Target, acyloxyacyl hydrolase from Ectothiorhodospiraceae (possibly a single domain): MIRKTKASYAASKLSSQPDAGRPDGGGLRWGALVALLAAMAIPVTAEASQFGVRVGASMGNGVSYNSQEVYWRTGLPWGVGQPQSWHVRSALELNAGRLATSDDSLTTAGAGLHLRLQNPEVPVAVSGGIGPTYLSESQLADRDFGGHWQFTSHIGAFASLGPGIGVGYRIQHTSNGGLYSDNDGYTVQAVELRLSF

Starting minibinder: SRSWWDDDDDDYGYGYYGGRYLDDEDDVEAFAALLTLFSAAELLVARSDDDDDPPTRDFAAAAIVFFALVLAVVEEAERRR

Modelled complex:
Amino acid sequence: MIRKTKASYAASKLSSQPDAGRPDGGGLRWGALVALLAAMAIPVTAEASQFGVRVGASMGNGVSYNSQEVYWRTGLPWGVGQPQSWHVRSALELNAGRLATSDDSLTTAGAGLHLRLQNPEVPVAVSGGIGPTYLSESQLADRDFGGHWQFTSHIGAFASLGPGIGVGYRIQHTSNGGLYSDNDGYTVQAVELRLSF
Amino acid sequence: SRSWWDDDDDDYGYGYYGGRYLDDEDDVEAFAALLTLFSAAELLVARSDDDDDPPTRDFAAAAIVFFALVLAVVEEAERRR
């Protein structure tokens, strides 16, 4: 009787999940470092790699939040269309970053497919894609994301400023797609700086 | 070079994949099916949160436009065969 009661396991589960998810500055710092280091440890196809940063802010009314992300993209071998005209290129993107309000924050890590519609004669490309995102906390201030795993989809435009540099604008939406009972989600508009070296 | 994207995406002399572009009827159909799946996934993600606010709706509309533009490129590639 004193061992293996289900009530004991249930109480342990109830007390350990996400009430410890009210972040402060200390717990999220090393989580962000681990995510950034993991994202930087995969430069396997450097010949087609891009690196960049995104800085963004909430869209819509309600609680304000901001985002800072770093990303790495490597080209995939598939394309559609004619290379001297409008065509689509594919890439894998890995990213890591931070989502924060004035007194609450969490770390993000994501991966996904990045499709780019471009023309060699035109300095502006448009893009879109989707992929999974991991949140270090399942809540941010009053928003309940339902869980740690989410999906992020994005649409954007990007302009070349010269060799090895470009700027872009991106809207991205993150929600859990029904994996969890709560699903507040979030939408960010961001500017991007892309560097190649 | 006149290409705006050579120095951003590829090494020197590596701007696109000759022969790696989809040009077989089955491959183009498979790519179109994948794009349809991604369009549905983006719409599902945009509609899945608990809040129905204008930025989420506007994002879903923009995603549909983007994938329609990609499909137009696919259809043009089919016509040039």

Nothing was measured experimentally; all structures and effects on binding are computational predictions.

## Mutant 1: D7R

This swap reversed a charge in the binder's first helix. The starting design could not be placed reliably on the target, so D7 had no assignable partners. Predicted affinity held steady. The placement remained uncertain, and the parent was kept.

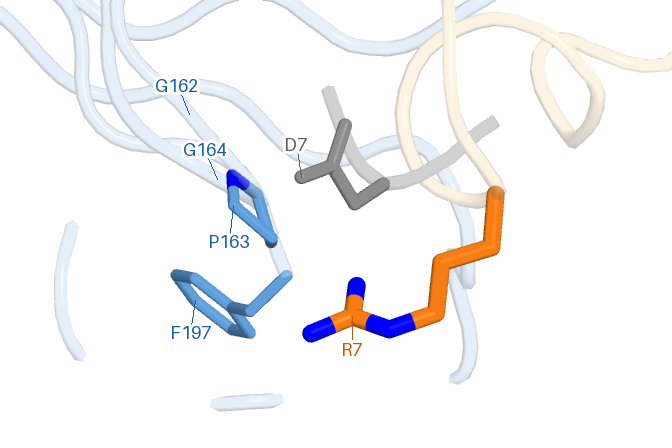
D7R near target P163, G164 and F197, with the old side chain gray, the new one orange and target residues blue. These views use one predicted model apiece and draw its polar contacts as dashes; some don't hold up in repeat predictions, and the text doesn't count them.

## Mutant 2: D8H, E42S, R80K

These swaps fell in a loop, helix 2 and helix 3, again without known contacts. Predicted affinity was essentially unchanged, so none was kept. H8 only grazed target F197, S42 target G129, I130 and S153, and K80 target Q82.

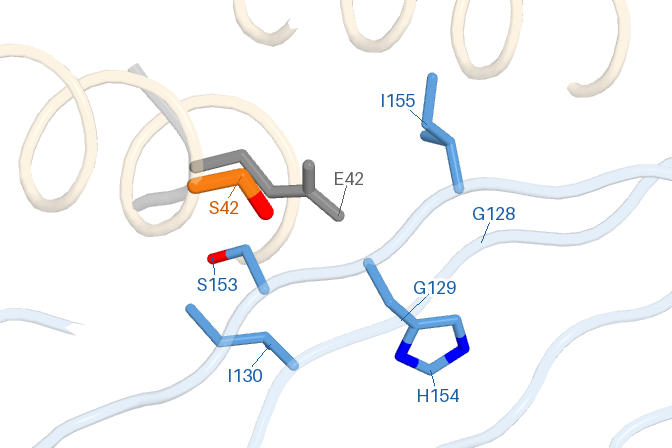
E42S near target G129, I130 and S153.

## Mutant 3: D49G, F67Y

Neither loop residue D49 nor F67 in helix 3 had established partners. Predicted affinity rose, and this mutant became the parent. G49 brushed target N183, and Y67 brushed target L115 and G129. Such faint contacts do not explain the gain or assign it to either swap.

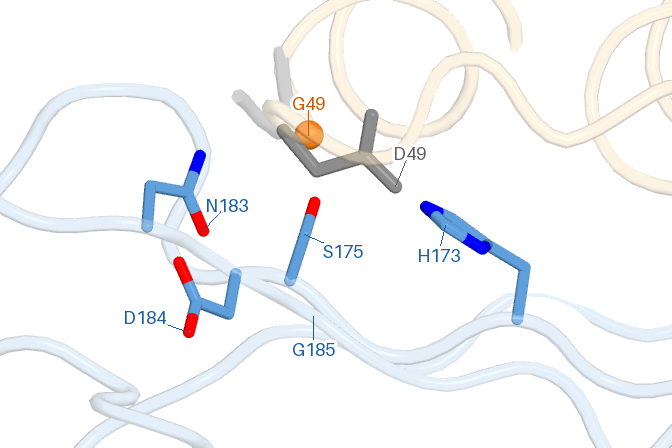
D49G near target H173, S175 and N183.

## Mutant 4: W5R, F59Y, A62K, Y67L

Binder W5, in helix 1, had lain against target Q118, P120, F158 and their neighbors. In helix 3, F59 packed against target S153–I155, I171 and H173, while A62 and Y67 made only glancing contact. Predicted affinity fell, and the mutant, which could no longer be placed reliably, was discarded. Adding charge and polarity at packing sites may have hurt, but no single swap can be blamed.

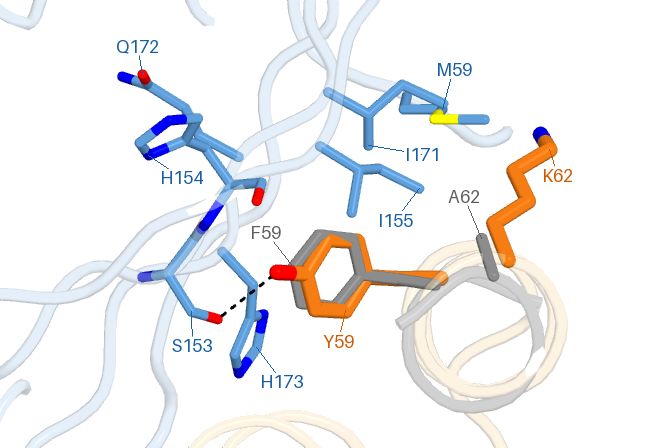
F59Y and A62K near target I155, I171 and H173.

## Mutant 5: F38M

In helix 2, binder F38 rested on target L113 and I130. With methionine, predicted affinity rose, and the swap was carried forward. M38 kept both partners, while binder S48 and A63 lost contacts elsewhere. A flexible hydrophobic chain may fit this patch better than a rigid ring, though the contacts alone do not show why.

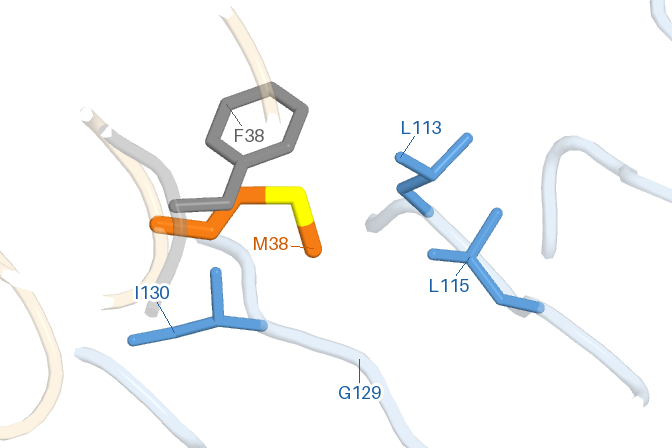
F38M beside target L113, L115 and I130.

## Mutant 6: R20H, E42T, V45Q

Binder loop residue R20 had skimmed target P77. In helix 2, E42 hydrogen-bonded to target S153, and the backbone of V45 to target S175. The swaps raised predicted affinity and gave a new parent.

The binder shifted, and H20 and T42 made only light contact. Q45 kept the S175 bond, took over bonding to S153, and both packed against target F151 and H173 and bonded to their backbones. Binder Y21 gained target R89, and M38 gained target L115 and G129. Glutamine's long reach and amide group plausibly helped, although that swap was not isolated.

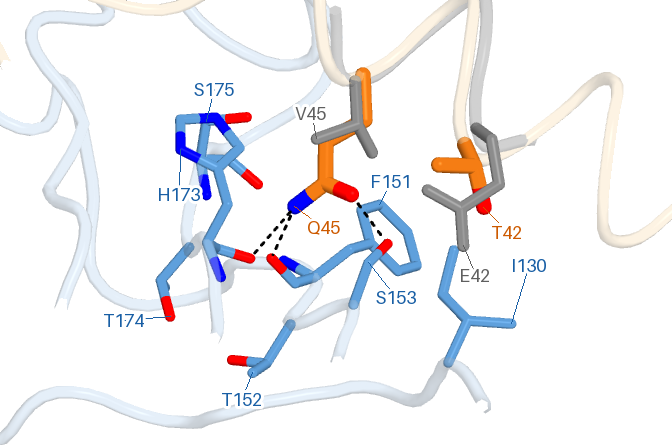
V45Q and E42T near target F151, S153, H173 and S175.

## Mutant 7: G49H

Binder G49, in the loop after helix 2, was only just in reach of target N183. Predicted affinity stayed level, and the parent stood. H49 packed against target H173 and D184 and bonded to the D184 backbone, but these added contacts brought no evident benefit.

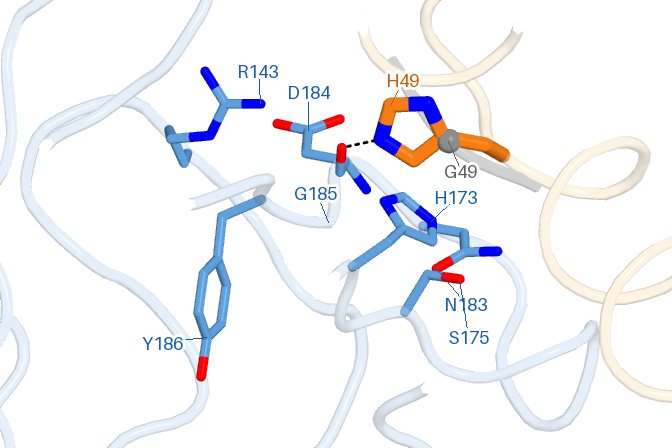
G49H near target H173 and D184.

## Mutant 8: A41H

Binder A41, in helix 2, lightly touched target I130. Predicted affinity fell sharply, and the swap was rejected. H41 pressed on target I130 and F151, the binder moved, and its Y21 lost target R89. A bulky, polar ring probably crowded a hydrophobic spot suited to alanine.

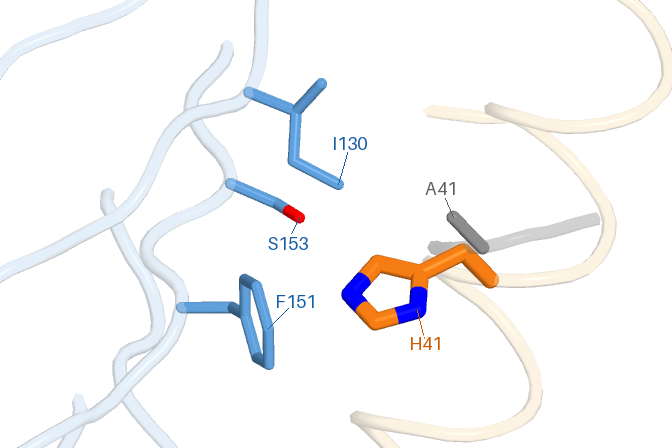
A41H beside target I130, F151 and S153.

## Mutant 9: F31A

Binder F31, also in helix 2, packed against target V80. Trimming it lowered predicted affinity, so the parent was retained. A31 had no lasting target contact. The lost hydrophobic packing likely outweighed new contacts from binder Y12 to target R116 and binder T56 to target H173.

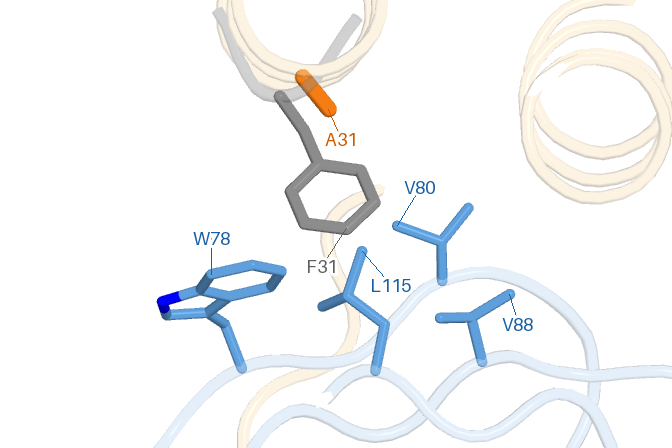
F31A near target V80, V88 and L115.

## Mutant 10: Y17G

Binder loop residue Y17 leaned on target G75. Predicted affinity hardly moved, and the swap was not kept. G17 made no stable contact, the binder shifted, and its W5 picked up target Q118. The tyrosine appeared dispensable.

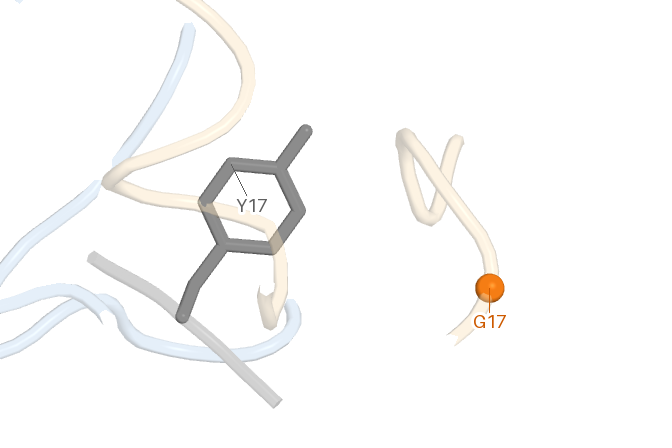
Y17G, with the old binder overlaid on the new pose and no target residue near enough to draw.

## Mutant 11: R2E, Y21I, V70A, V73L

Binder R2, in helix 1, had no regular partner, whereas loop residue Y21 packed against target G79, V80, P83, H87 and R89. In helix 3, V70 touched target V88, and V73 target W86 and V88. A steep fall in predicted affinity ruled the mutant out. No reliable placement remained. Reshaping neighboring packing contacts at once may have undone this patch, though the individual effects are unknown.

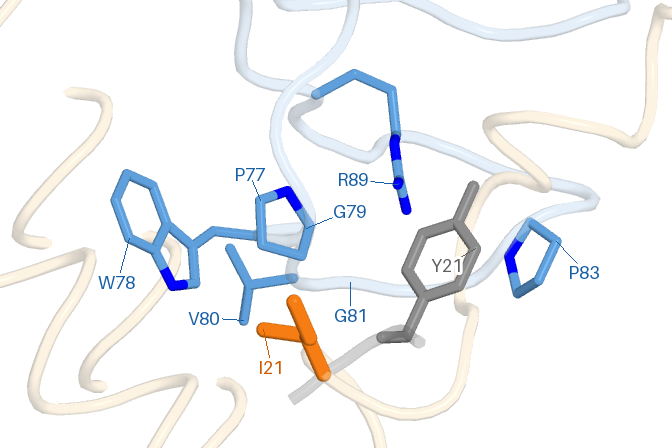
Y21I near target G79, V80, P83 and R89, with the mutant overlaid on the parent's pose.

## Mutant 12: G49D

This swap restored the binder's original aspartate where glycine had grazed target N183. Predicted affinity rose, making this the parent. D49 hydrogen-bonded to target H173 and S175, and binder D50 gained a backbone bond with target N183, despite nearing the like-charged target D182. A short hydrogen-bond acceptor seemed to suit this site better than glycine or histidine. In hindsight, F67Y may have driven mutant 3, although the surrounding interface had since changed.

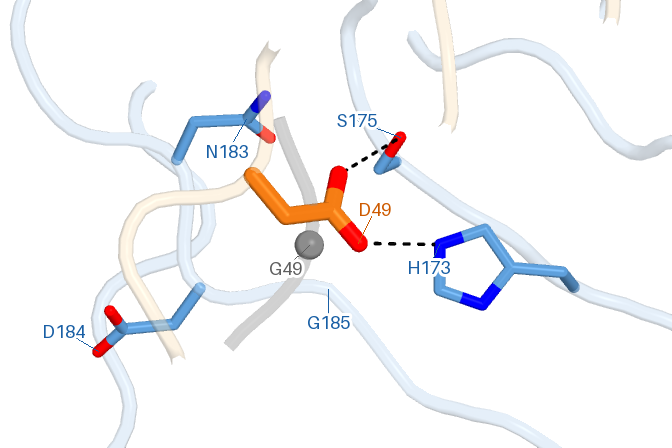
G49D beside target H173, S175 and N183.

## Mutant 13: L35E, D53K

Binder L35, in helix 2, brushed target L115, and loop residue D53 brushed target M59–N61. There was no real change in predicted affinity, and neither swap was adopted. E35 lost contact. K53 bonded to the backbone of target D184 but approached the positive target R143. Binder F31 gained packing while Y21 and L22 lost some, so the effects may have canceled.

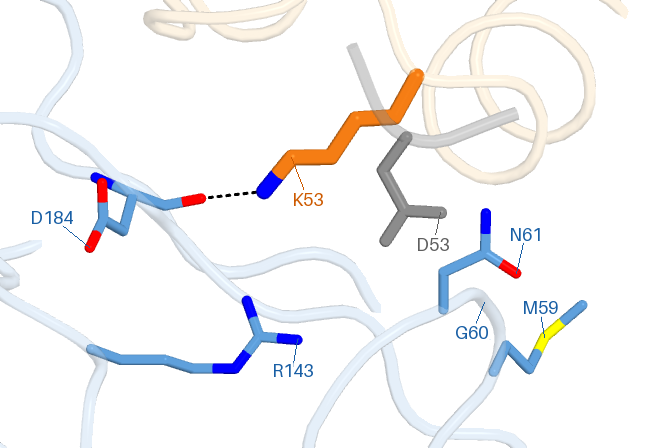
D53K near target N61, R143 and D184.

## Mutant 14: W4Y, G19V, T42I, Q45I

Binder W4, in helix 1, engaged target P120–P123, and loop residue G19 had no steady partner. T42 skimmed target I130 and S153, while Q45 bonded to target F151, S153 and H173. Predicted affinity dropped steeply, and the parent was kept.

Y4 lost contact, V19 reached target R89, and I42 packed against target I130 and S153. I45 still touched target F151, but its side chain could form no hydrogen bonds. Losing those bonds and the tryptophan's packing probably contributed.

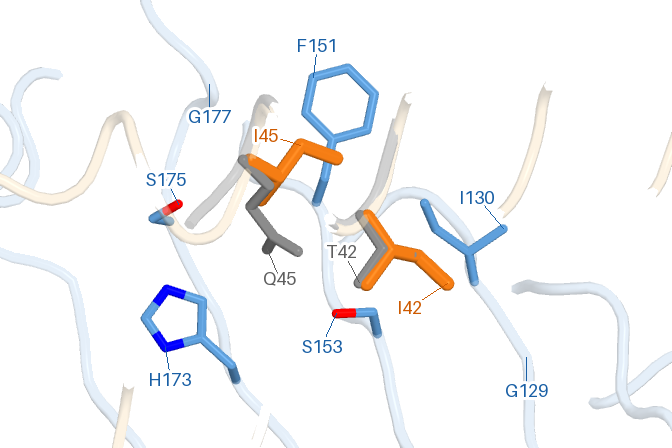
Q45I and T42I near target I130, F151, S153 and H173.

## Mutant 15: W5F, D9E, G19V, P55A

Binder W5 had packed broadly around target P120 and F158 and bonded to the backbone of target N119 and V122. Loop residues D9 and G19 lacked steady partners, and P55, in helix 3, touched target M59, G60 and T187. Predicted affinity rose, and all four swaps were carried forward.

F5 lost steady contact, E9 grazed target G164 and S196, and A55 kept only target M59. V19 packed against target R89, and binder H20 gained a backbone bond with target P77. Better loop pairing may have helped, but both contacts also appeared in mutant 14, so the cause remained unclear.

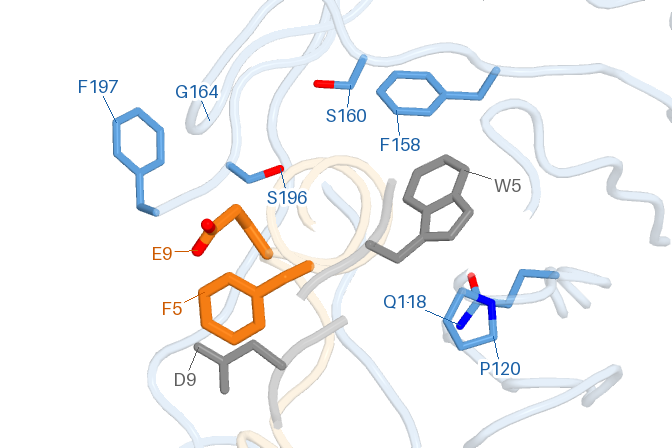
W5F and D9E near target P120, F158, G164 and S196.

## Mutant 16: V19I, L22I, T42I

In the binder's loop, V19 rested on target R89, while L22 paired with the backbone of target G79 and packed against target V80. T42 lay lightly on target I130 and S153. Predicted affinity fell, leaving the parent in place. I19 and I22 preserved their contacts, I42 packed against target S153, and binder Q45 lost its packing on target F151. Isoleucine at 42 may have crowded Q45, but it was never tested alone.

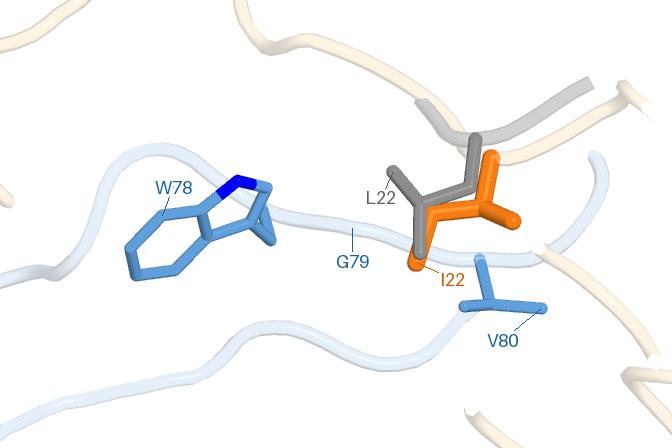
L22I beside target W78, G79 and V80.

## The resulting design

Mutant 15 was the best overall, with a confidently modelled interface and predicted affinity far above the start.

Its sequence: SRSWFDDDEDDYGYGYYGVHYLDDEDDVEAFAALLTLMSAATLLQARSDDDDDPATRDFAAAAIVFYALVLAVVEEAERRR

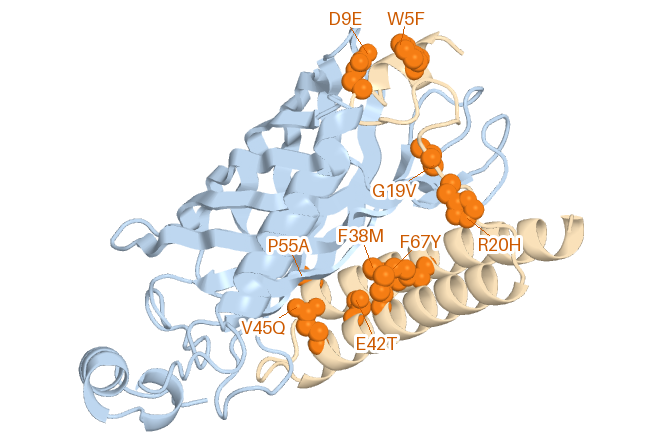
The final complex, with the target pale blue, the binder pale orange and side chains changed from the start as orange spheres.

The predictions favor hydrophobic packing on the target's strands: methionine at binder position 38 against target L113, L115 and I130, phenylalanine at 31 against target V80, and a small residue at 41. They also favor polar partners nearby, with aspartate at 49 for target H173 and S175 and, less certainly, glutamine at 45 for target S153 and the F151 and H173 backbones.

Other modelled contacts were not tested singly. Binder W4, Y21, F59 and F66 supplied aromatic packing, V70 and V73 covered target V88, and H20 and L22 paired with the backbone of target G79. Binder D8 and D10 formed salt bridges with target R116, and D51 with target R143.

The predictions argue against histidine at 41, trimming F31, and combined swaps that strip the amide from 45 or disturb the packing around Y21 and F59. More contact was not enough in itself: histidine at 49 added contacts without raising predicted affinity, while the best design gave up those of W5.